Scientist: The target is a YncE family protein from Myxococcia, with this sequence: MYLANRTPPSLQVYDTSLGPTGVPRNVATGSSDICRAASSLTVFDPGAGERAYVTCFQDGQVYVVDPSGQTQVDDIVTVGRGPYGVAGIMGRKQLFVSNFLEDTIAVIDVDPTSRTRNRVVLRIGIPRAP

The starting nanobody is: QVKLQQSGGGLVQPGGSLRLSCAASESISNIYVMGWYRQAPGNQRELVATINNFGNPNYADSVKGRFTISRDNAKNTVYLQMNNLEPGDTAVYYCNLFQIDSPGKFQNYWGQGTQVTVSS

Co-folded model of the target and the binder:
């Protein structure tokens, strides 16, 4: 019986009303429109539940997504030209985003209790001219 | 559809080690994150560790320095090495794959769960 496992993730993510499969634990359960040129994805729990972070190469942005339930975009962060890689820093509640087209790294504060939440708080490197 | 098969887990004394594995049944997207969540009875599920398509790991504060996530790209398999286990690590561990397909749609897959019990 899988009912004792109703917890991972929240039941909103596991929509058991899906088609003929009945209990589709391994079926995709979320859908959301995001930028069309996504380059990287990471999932990080900054202290108030997991968030997905998507680098959007053409837009120069990072989408902050709540991956639970209906997979909702919570925020959009402008970071620099050609964001490509994203990595979290253990213990600091920060994300490092490499801006490939300008050779910089944007540091995003992701602490849910911070007044600079989802803002770039540091840029590393000198932007390369277009 | 991708299926996630977990292995590993079991009973161990405090200070011991375990290694969890999670294998994807077929090729996965170029843009993804895989990892583990855990849930103990009476608690909310929590993120433990993830690794993305570039090999960049993230860890929950409670496990950093003790757990190491890694990936074998040839096998579409991720591993969680759990060292210096404590009773507070007792939980069911669930593998997760969260990925973006070509049109930009999210896909979220879960393994069946693996019990880890740390007791003296």
């Amino acid at each position: 019986m899988y009912l004792a496992n109703r917890t991972p993730p929240s039941l909103q993510v596991y929509d058991t009303s899906l088609g003929p499969t009945g209990v589709p634990r391994n079926v995709a359960t979320g859908s959301s429109d995001i930028c069309r040129a996504a380059s990287s994805l990471t999932v990080f729990d900054p202290g108030a539940g997991e968030r997905a972070y998507v680098t959007c190469f053409q837009d120069g942005q990072v989408y902050v997504v709540d991956p639970s339930g209906q997979t909702q975009v919570d925020d959009i962060v402008t970071v620099g030209r050609g964001p490509y890689g994203v990595a979290g820093i253990m213990g600091r509640k920060q994300l490092f985003v490499s801006n490939f087209l300008e050779d910089t790294i944007a540091v995003i504060d992701v602490d849910p209790t911070s007044r600079t939440r989802n803002r770039v708080v540091l840029r590393i490197g000198i932007p390369r001219a277009p | 559809q991708v299926k996630l098969q977990q292995s590993g887990g079991g009973l161990v004394q405090p200070g011991g080690s375990l290694r969890l594995s999670c294998a994807a049944s077929e090729s996965i997207s170029n843009i993804y994150v895989m990892g583990w969540y855990r849930q103990a009875p009476g608690n909310q599920r929590e993120l433990v560790a993830t690794i993305n398509n570039f090999g960049n790991p993230n860890y929950a504060d409670s496990v950093k320095g003790r757990f190491t996530i890694s990936r074998d790209n040839a096998k579409n398999t991720v591993y969680l090495q759990m060292n210096n286990l404590e009773p507070g690590d007792t939980a069911v561990y669930y593998c997760n794959l969260f990925q973006i397909d070509s049109p930009g749609k999210f896909q979220n897959y879960w393994g069946q769960g693996t019990q880890v019990t740390v007791s003296s």

How does it sit?

Colleague: Every structure and outcome here reflects a prediction model's picture of the interface rather than a laboratory measurement. Numbering runs sequentially along each chain, without an antibody scheme.

The binder's CDR1 residues Ile31 and Val33 lie along target residues Ala38 to Val43, while Thr50 and Asn52 of CDR2 hydrogen-bond to that stretch's backbone. From CDR3, Phe98, Ile100 and Phe106 cover a hydrophobic patch including the target's Ile34, Leu41, Val54 and Val65.

Scientist: What does the first trial, Y59W/I100T, do?

Colleague: It is predicted to strengthen binding, and becomes the parent sequence. Locally, contact declines: binder Trp59 only grazes target Met90, where tyrosine rested, and Thr100 gives up isoleucine's hydrophobic contacts. But the pose shifts, and binder Asn53 and Ser102 gain hydrogen bonds to the target backbone, which may compensate.

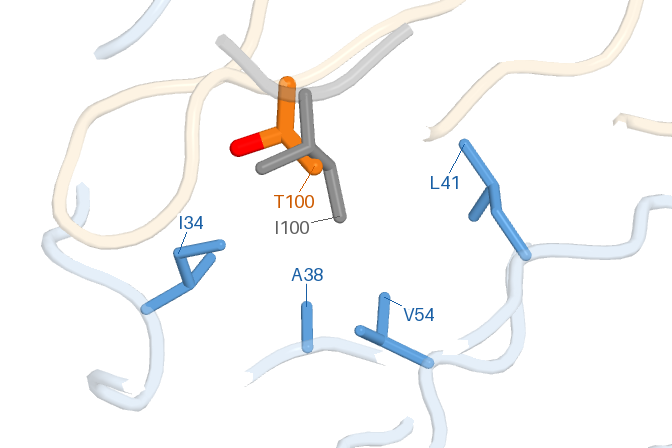
I100T beside target Ile34, Leu41 and Val54, with the old side chain gray, the new one orange and target residues blue. Each close-up shows one of several predicted models, with close polar atoms joined by dashes; only those that persist from model to model count as bonds in the text.

Scientist: And D101Y/N108D?

Colleague: Predicted affinity is lower, so the parent sequence stays. Binder position 101 has no lasting contact either way. Binder Asn108 hydrogen-bonds to the backbone of target Pro67, whereas Asp108 forms a salt bridge with target Arg115 in a different pose. Aspartate cannot donate the original bond, which may matter.

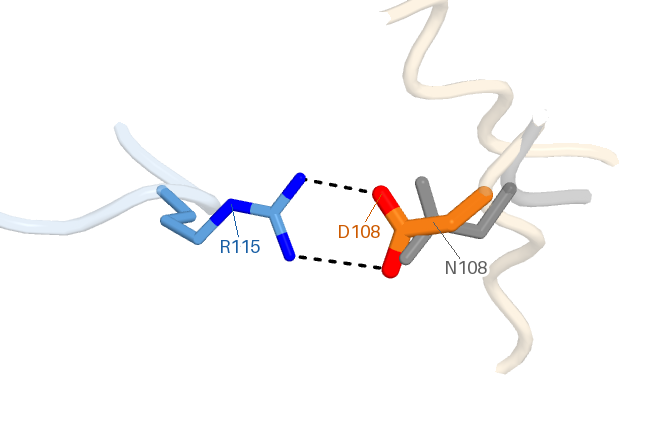
N108D with target Arg115, the old binder laid onto the new pose.

Scientist: What about V33I/F54N?

Colleague: That is predicted to weaken binding greatly. In the parent sequence, Val33 rests against target Leu41 and Val43, and Phe54 against target Ser40, Tyr84 and Gly85. The variant cannot be placed reliably, so crowding at the first site and lost aromatic surface at the second are only possibilities.

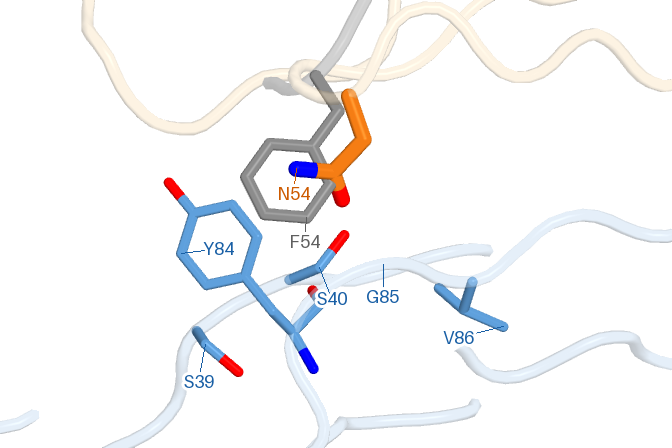
F54N near target Ser40, Tyr84 and Gly85.

Scientist: How does V33F/Y109F fare?

Colleague: It brings a large predicted loss, with no dependable pose. Binder Tyr109 only brushes target Asn26, while binder Val33 sits against the target's Leu41 strand. A phenyl ring may not fit there, though the trial doesn't separate the changes.

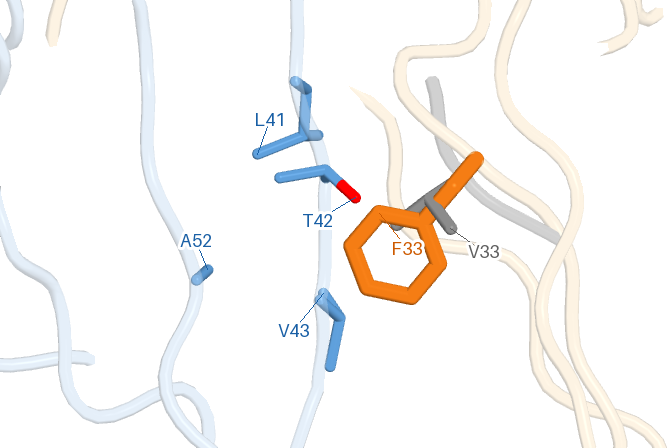
V33F laid onto the earlier pose, beside target Leu41, Thr42 and Val43.

Scientist: What happens with S102N/N108Q?

Colleague: Predicted affinity is far lower. Binder Ser102 hydrogen-bonds to the target backbone from Cys35 to Ala38, and binder Asn108 to that of Pro67. Both replacements remain polar but are longer, which could spoil the bonding geometry. There is no trustworthy new pose to check.

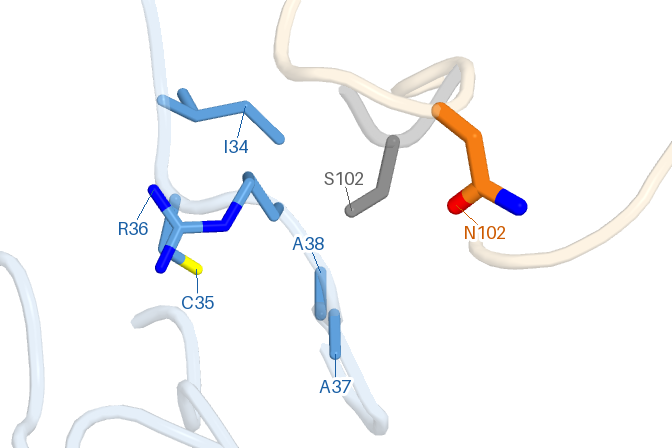
S102N laid onto the earlier pose, beside target Ile34 to Ala38.

Scientist: And N58E/D101F?

Colleague: This is predicted to impair binding severely, leaving the placement uncertain. Binder Asn58 lies against target Phe44, and glutamate might be repelled by the target's neighboring Asp45. Binder Asp101 has no stable partner, so contacts say little about its replacement.

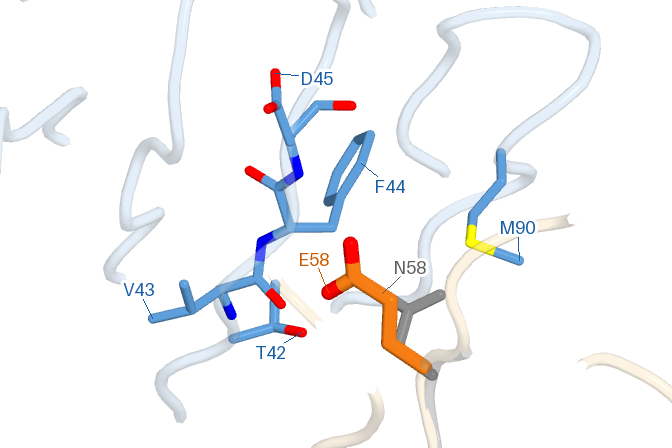
N58E laid onto the earlier pose, near target Phe44, Asp45 and Met90.

Scientist: What does W59Y/F106L do?

Colleague: It is predicted to improve binding, and both changes carry forward. The restored binder Tyr59 skims target Met90, as tryptophan did. Binder Leu106 keeps phenylalanine's contacts with target Ile34, Val54 and Val65, trades Thr71 for Leu41, and pairs its backbone with target Ser32.

As the pose shifts, binder Asn108 gains a backbone bond with target Gly30, while CDR2 loses hydrogen bonds. The smaller leucine may let CDR3 settle along this target strand.

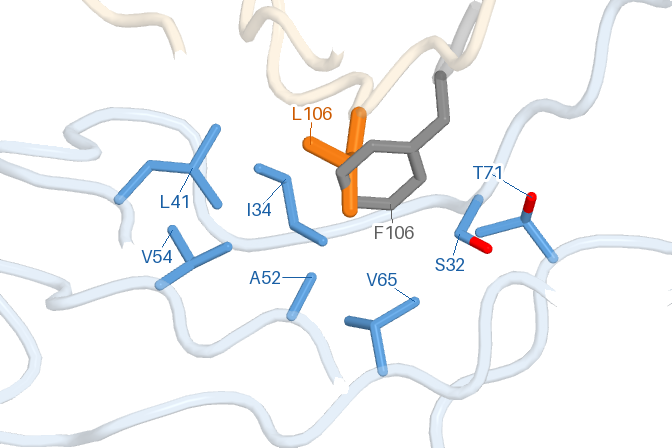
F106L among target Ser32, Ile34, Leu41, Val54 and Val65.

Scientist: How about F98L/T100I?

Colleague: Predicted affinity is higher, making this the parent sequence. Binder Leu98 retains target Pro67 but loses phenylalanine's contacts with Val43 and Ala52. Binder Ile100 reaches target Ile34, Ala38 and Val54, where threonine met only Ile34.

The pose moves, and binder Gly104 gains a backbone bond with target Cys35, although binder Leu106 leaves target Val54. Isoleucine plausibly suits this greasy patch, but its removal accompanied a predicted gain earlier, so its value may depend on its neighbors.

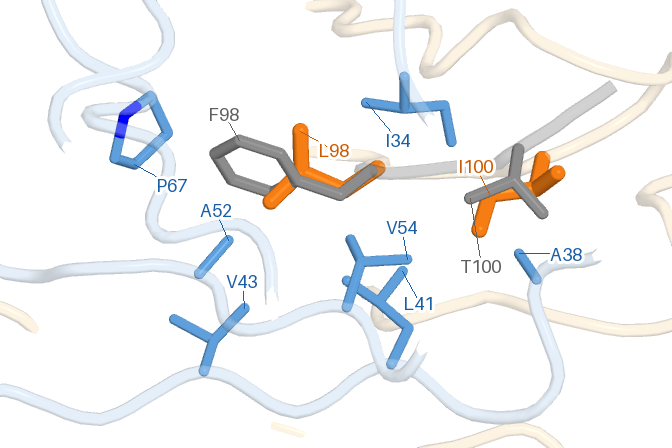
F98L/T100I near target Ile34, Ala38, Val54 and Pro67.

Scientist: What comes of G104R/K105R?

Colleague: The pair is predicted to diminish binding and is not kept. Binder Gly104 pairs its backbone with target Ile34 and Cys35. Arg104 keeps only the Ile34 bond and presses against target Arg36, bringing positive charges together. Binder Arg105 preserves lysine's salt bridge to target Asp33 and adds a hydrogen bond to target Ser31, so position 104 seems the likelier problem.

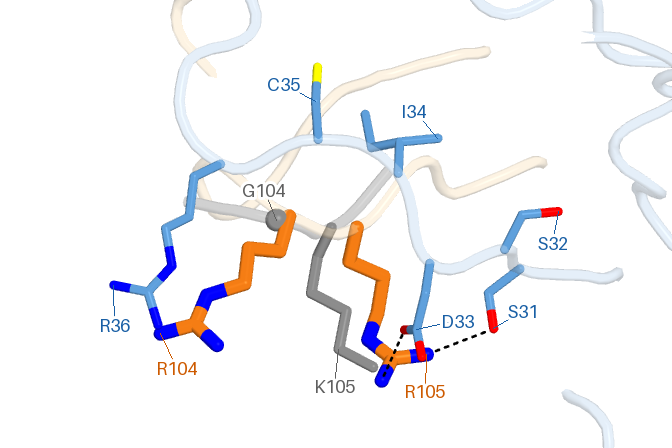
G104R/K105R beside target Ser31, Asp33, Cys35 and Arg36.

Scientist: And G104R/Q107L?

Colleague: That is a predicted loss too. Binder Arg104 again lacks the bond to target Cys35 and sits by target Arg36. Binder position 107 hardly meets target Gly30 and Ser31 as either residue, which adds to the suspicion of the shared arginine.

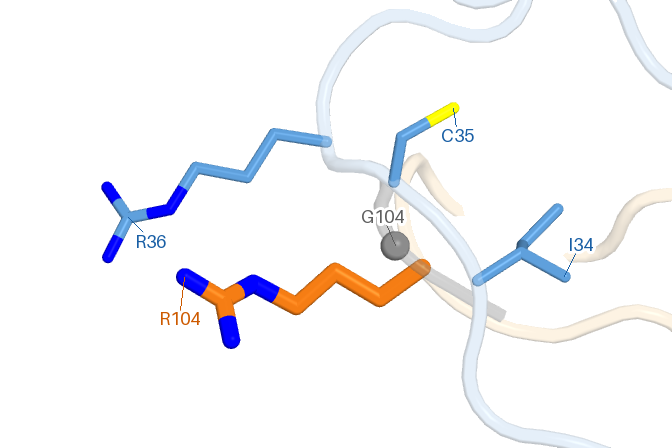
G104R beside target Ile34, Cys35 and Arg36.

Scientist: What about L98Y/P103E?

Colleague: It is predicted to weaken binding. Binder Tyr98 keeps target Pro67, reaches Val43 and hydrogen-bonds to Glu50, while binder Glu103 loses proline's faint contact with target Arg36. In the shifted pose, CDR2 regains hydrogen bonds, but CDR3 loses backbone bonds with target Ser32 and Cys35. That pairing may be worth more than the added contacts.

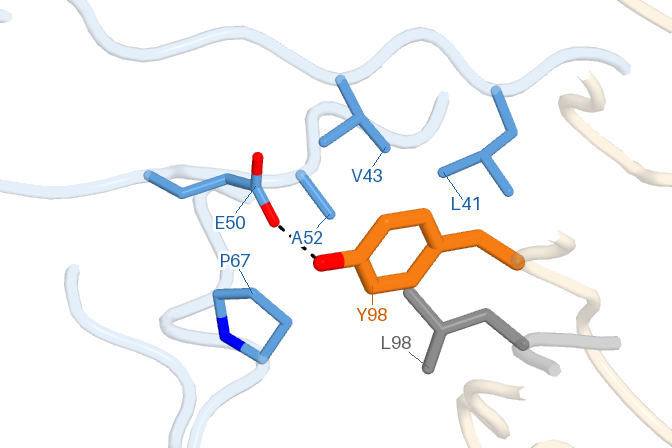
L98Y near target Val43, Glu50 and Pro67.

Scientist: How does G104V/Q107T do?

Colleague: Predicted affinity is much lower, and no reliable arrangement emerges. Binder Gln107 makes little contact to lose. Branched valine may resist the backbone shape that lets binder Gly104 pair with target Ile34 and Cys35.

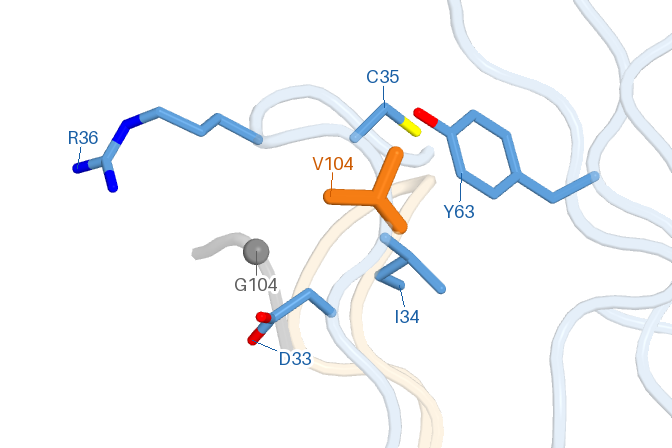
G104V laid onto the earlier pose, near target Ile34, Cys35 and Arg36.

Scientist: And L98Q/K105I?

Colleague: This is predicted to diminish binding sharply. Binder Leu98's hydrophobic side chain, against target Pro67, becomes polar, and isoleucine cannot keep binder Lys105's salt bridge with target Asp33. Either could contribute, but the new pose is too uncertain to tell.

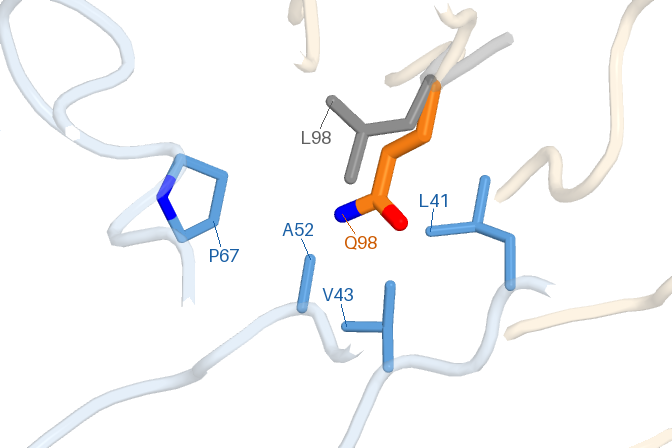
L98Q laid onto the earlier pose, near target Val43, Ala52 and Pro67.

Scientist: What does G104K/N108H do?

Colleague: It gives a large predicted loss. Binder Lys104 lies against target Arg36 and loses the Cys35 bond. Binder Asn108 hydrogen-bonds with target Gly30, Pro67 and Thr71, whereas His108 merely leans on Pro67. CDR2 recovers bonds as the pose shifts, apparently too little to offset loosening CDR3 at both places.

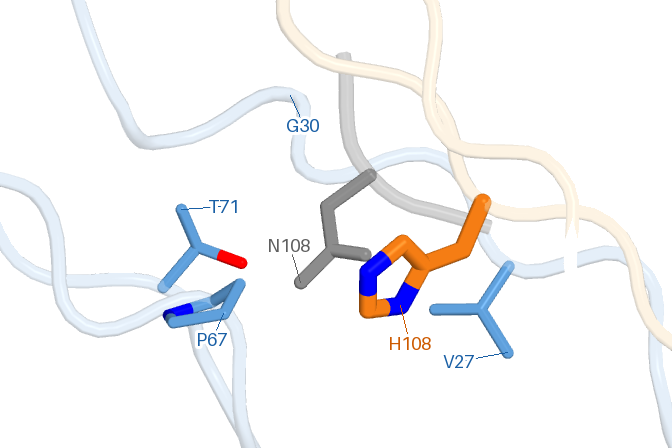
N108H near target Gly30, Pro67 and Thr71.

Scientist: And I31Y/L98K?

Colleague: It is predicted to impair binding greatly, without a credible pose. Binder Ile31 touches target Ser40, and binder Leu98 touches target Pro67. Tyrosine might crowd the first site, and lysine might bury a charge at the second.

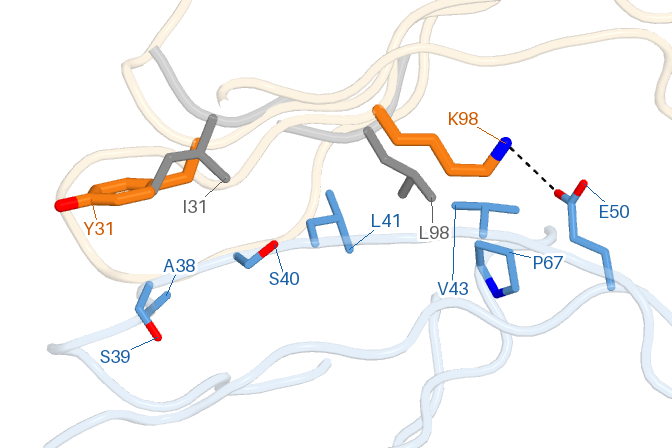
I31Y/L98K laid onto the earlier pose, near target Ser40, Leu41 and Pro67.

Scientist: Which design comes out best overall?

Colleague: The parent sequence established by F98L/T100I: QVKLQQSGGGLVQPGGSLRLSCAASESISNIYVMGWYRQAPGNQRELVATINNFGNPNYADSVKGRFTISRDNAKNTVYLQMNNLEPGDTAVYYCNLLQIDSPGKLQNYWGQGTQVTVSS

Its predicted affinity is far higher than the start's, with moderate confidence in the interface. Positions 59 and 100 have reverted, leaving only F98L/F106L.

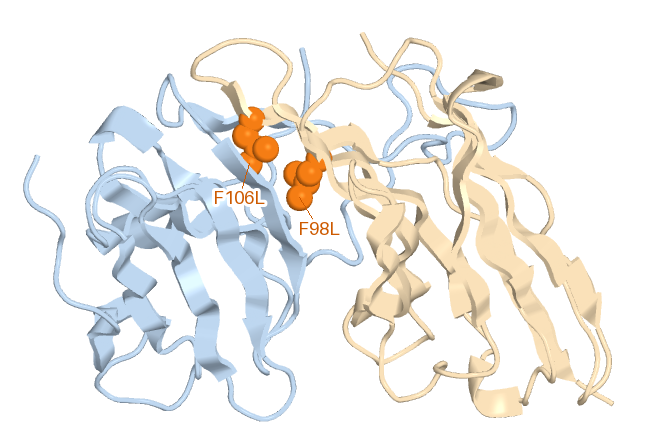
The final complex, with the target pale blue, the binder pale orange and side chains differing from the start as orange spheres.

Scientist: So what does this target want from a binder?

Colleague: The predictions favor a CDR3 whose backbone pairs along target Gly30 to Cys35. On the binder, that goes with glycine at 104, a positive side chain at 105 facing target Asp33, and asparagine at 108 bonding to target Pro67 and Thr71. Aliphatic binder residues Leu98, Ile100 and Leu106 cover the hydrophobic surface, with small Val33 against target Leu41 to Val43.

They disfavor bulk at binder position 33, positive or branched residues at 104, polar or charged ones at 98, and replacing Asn108. Because the changes come in pairs, each single-position preference remains an inference.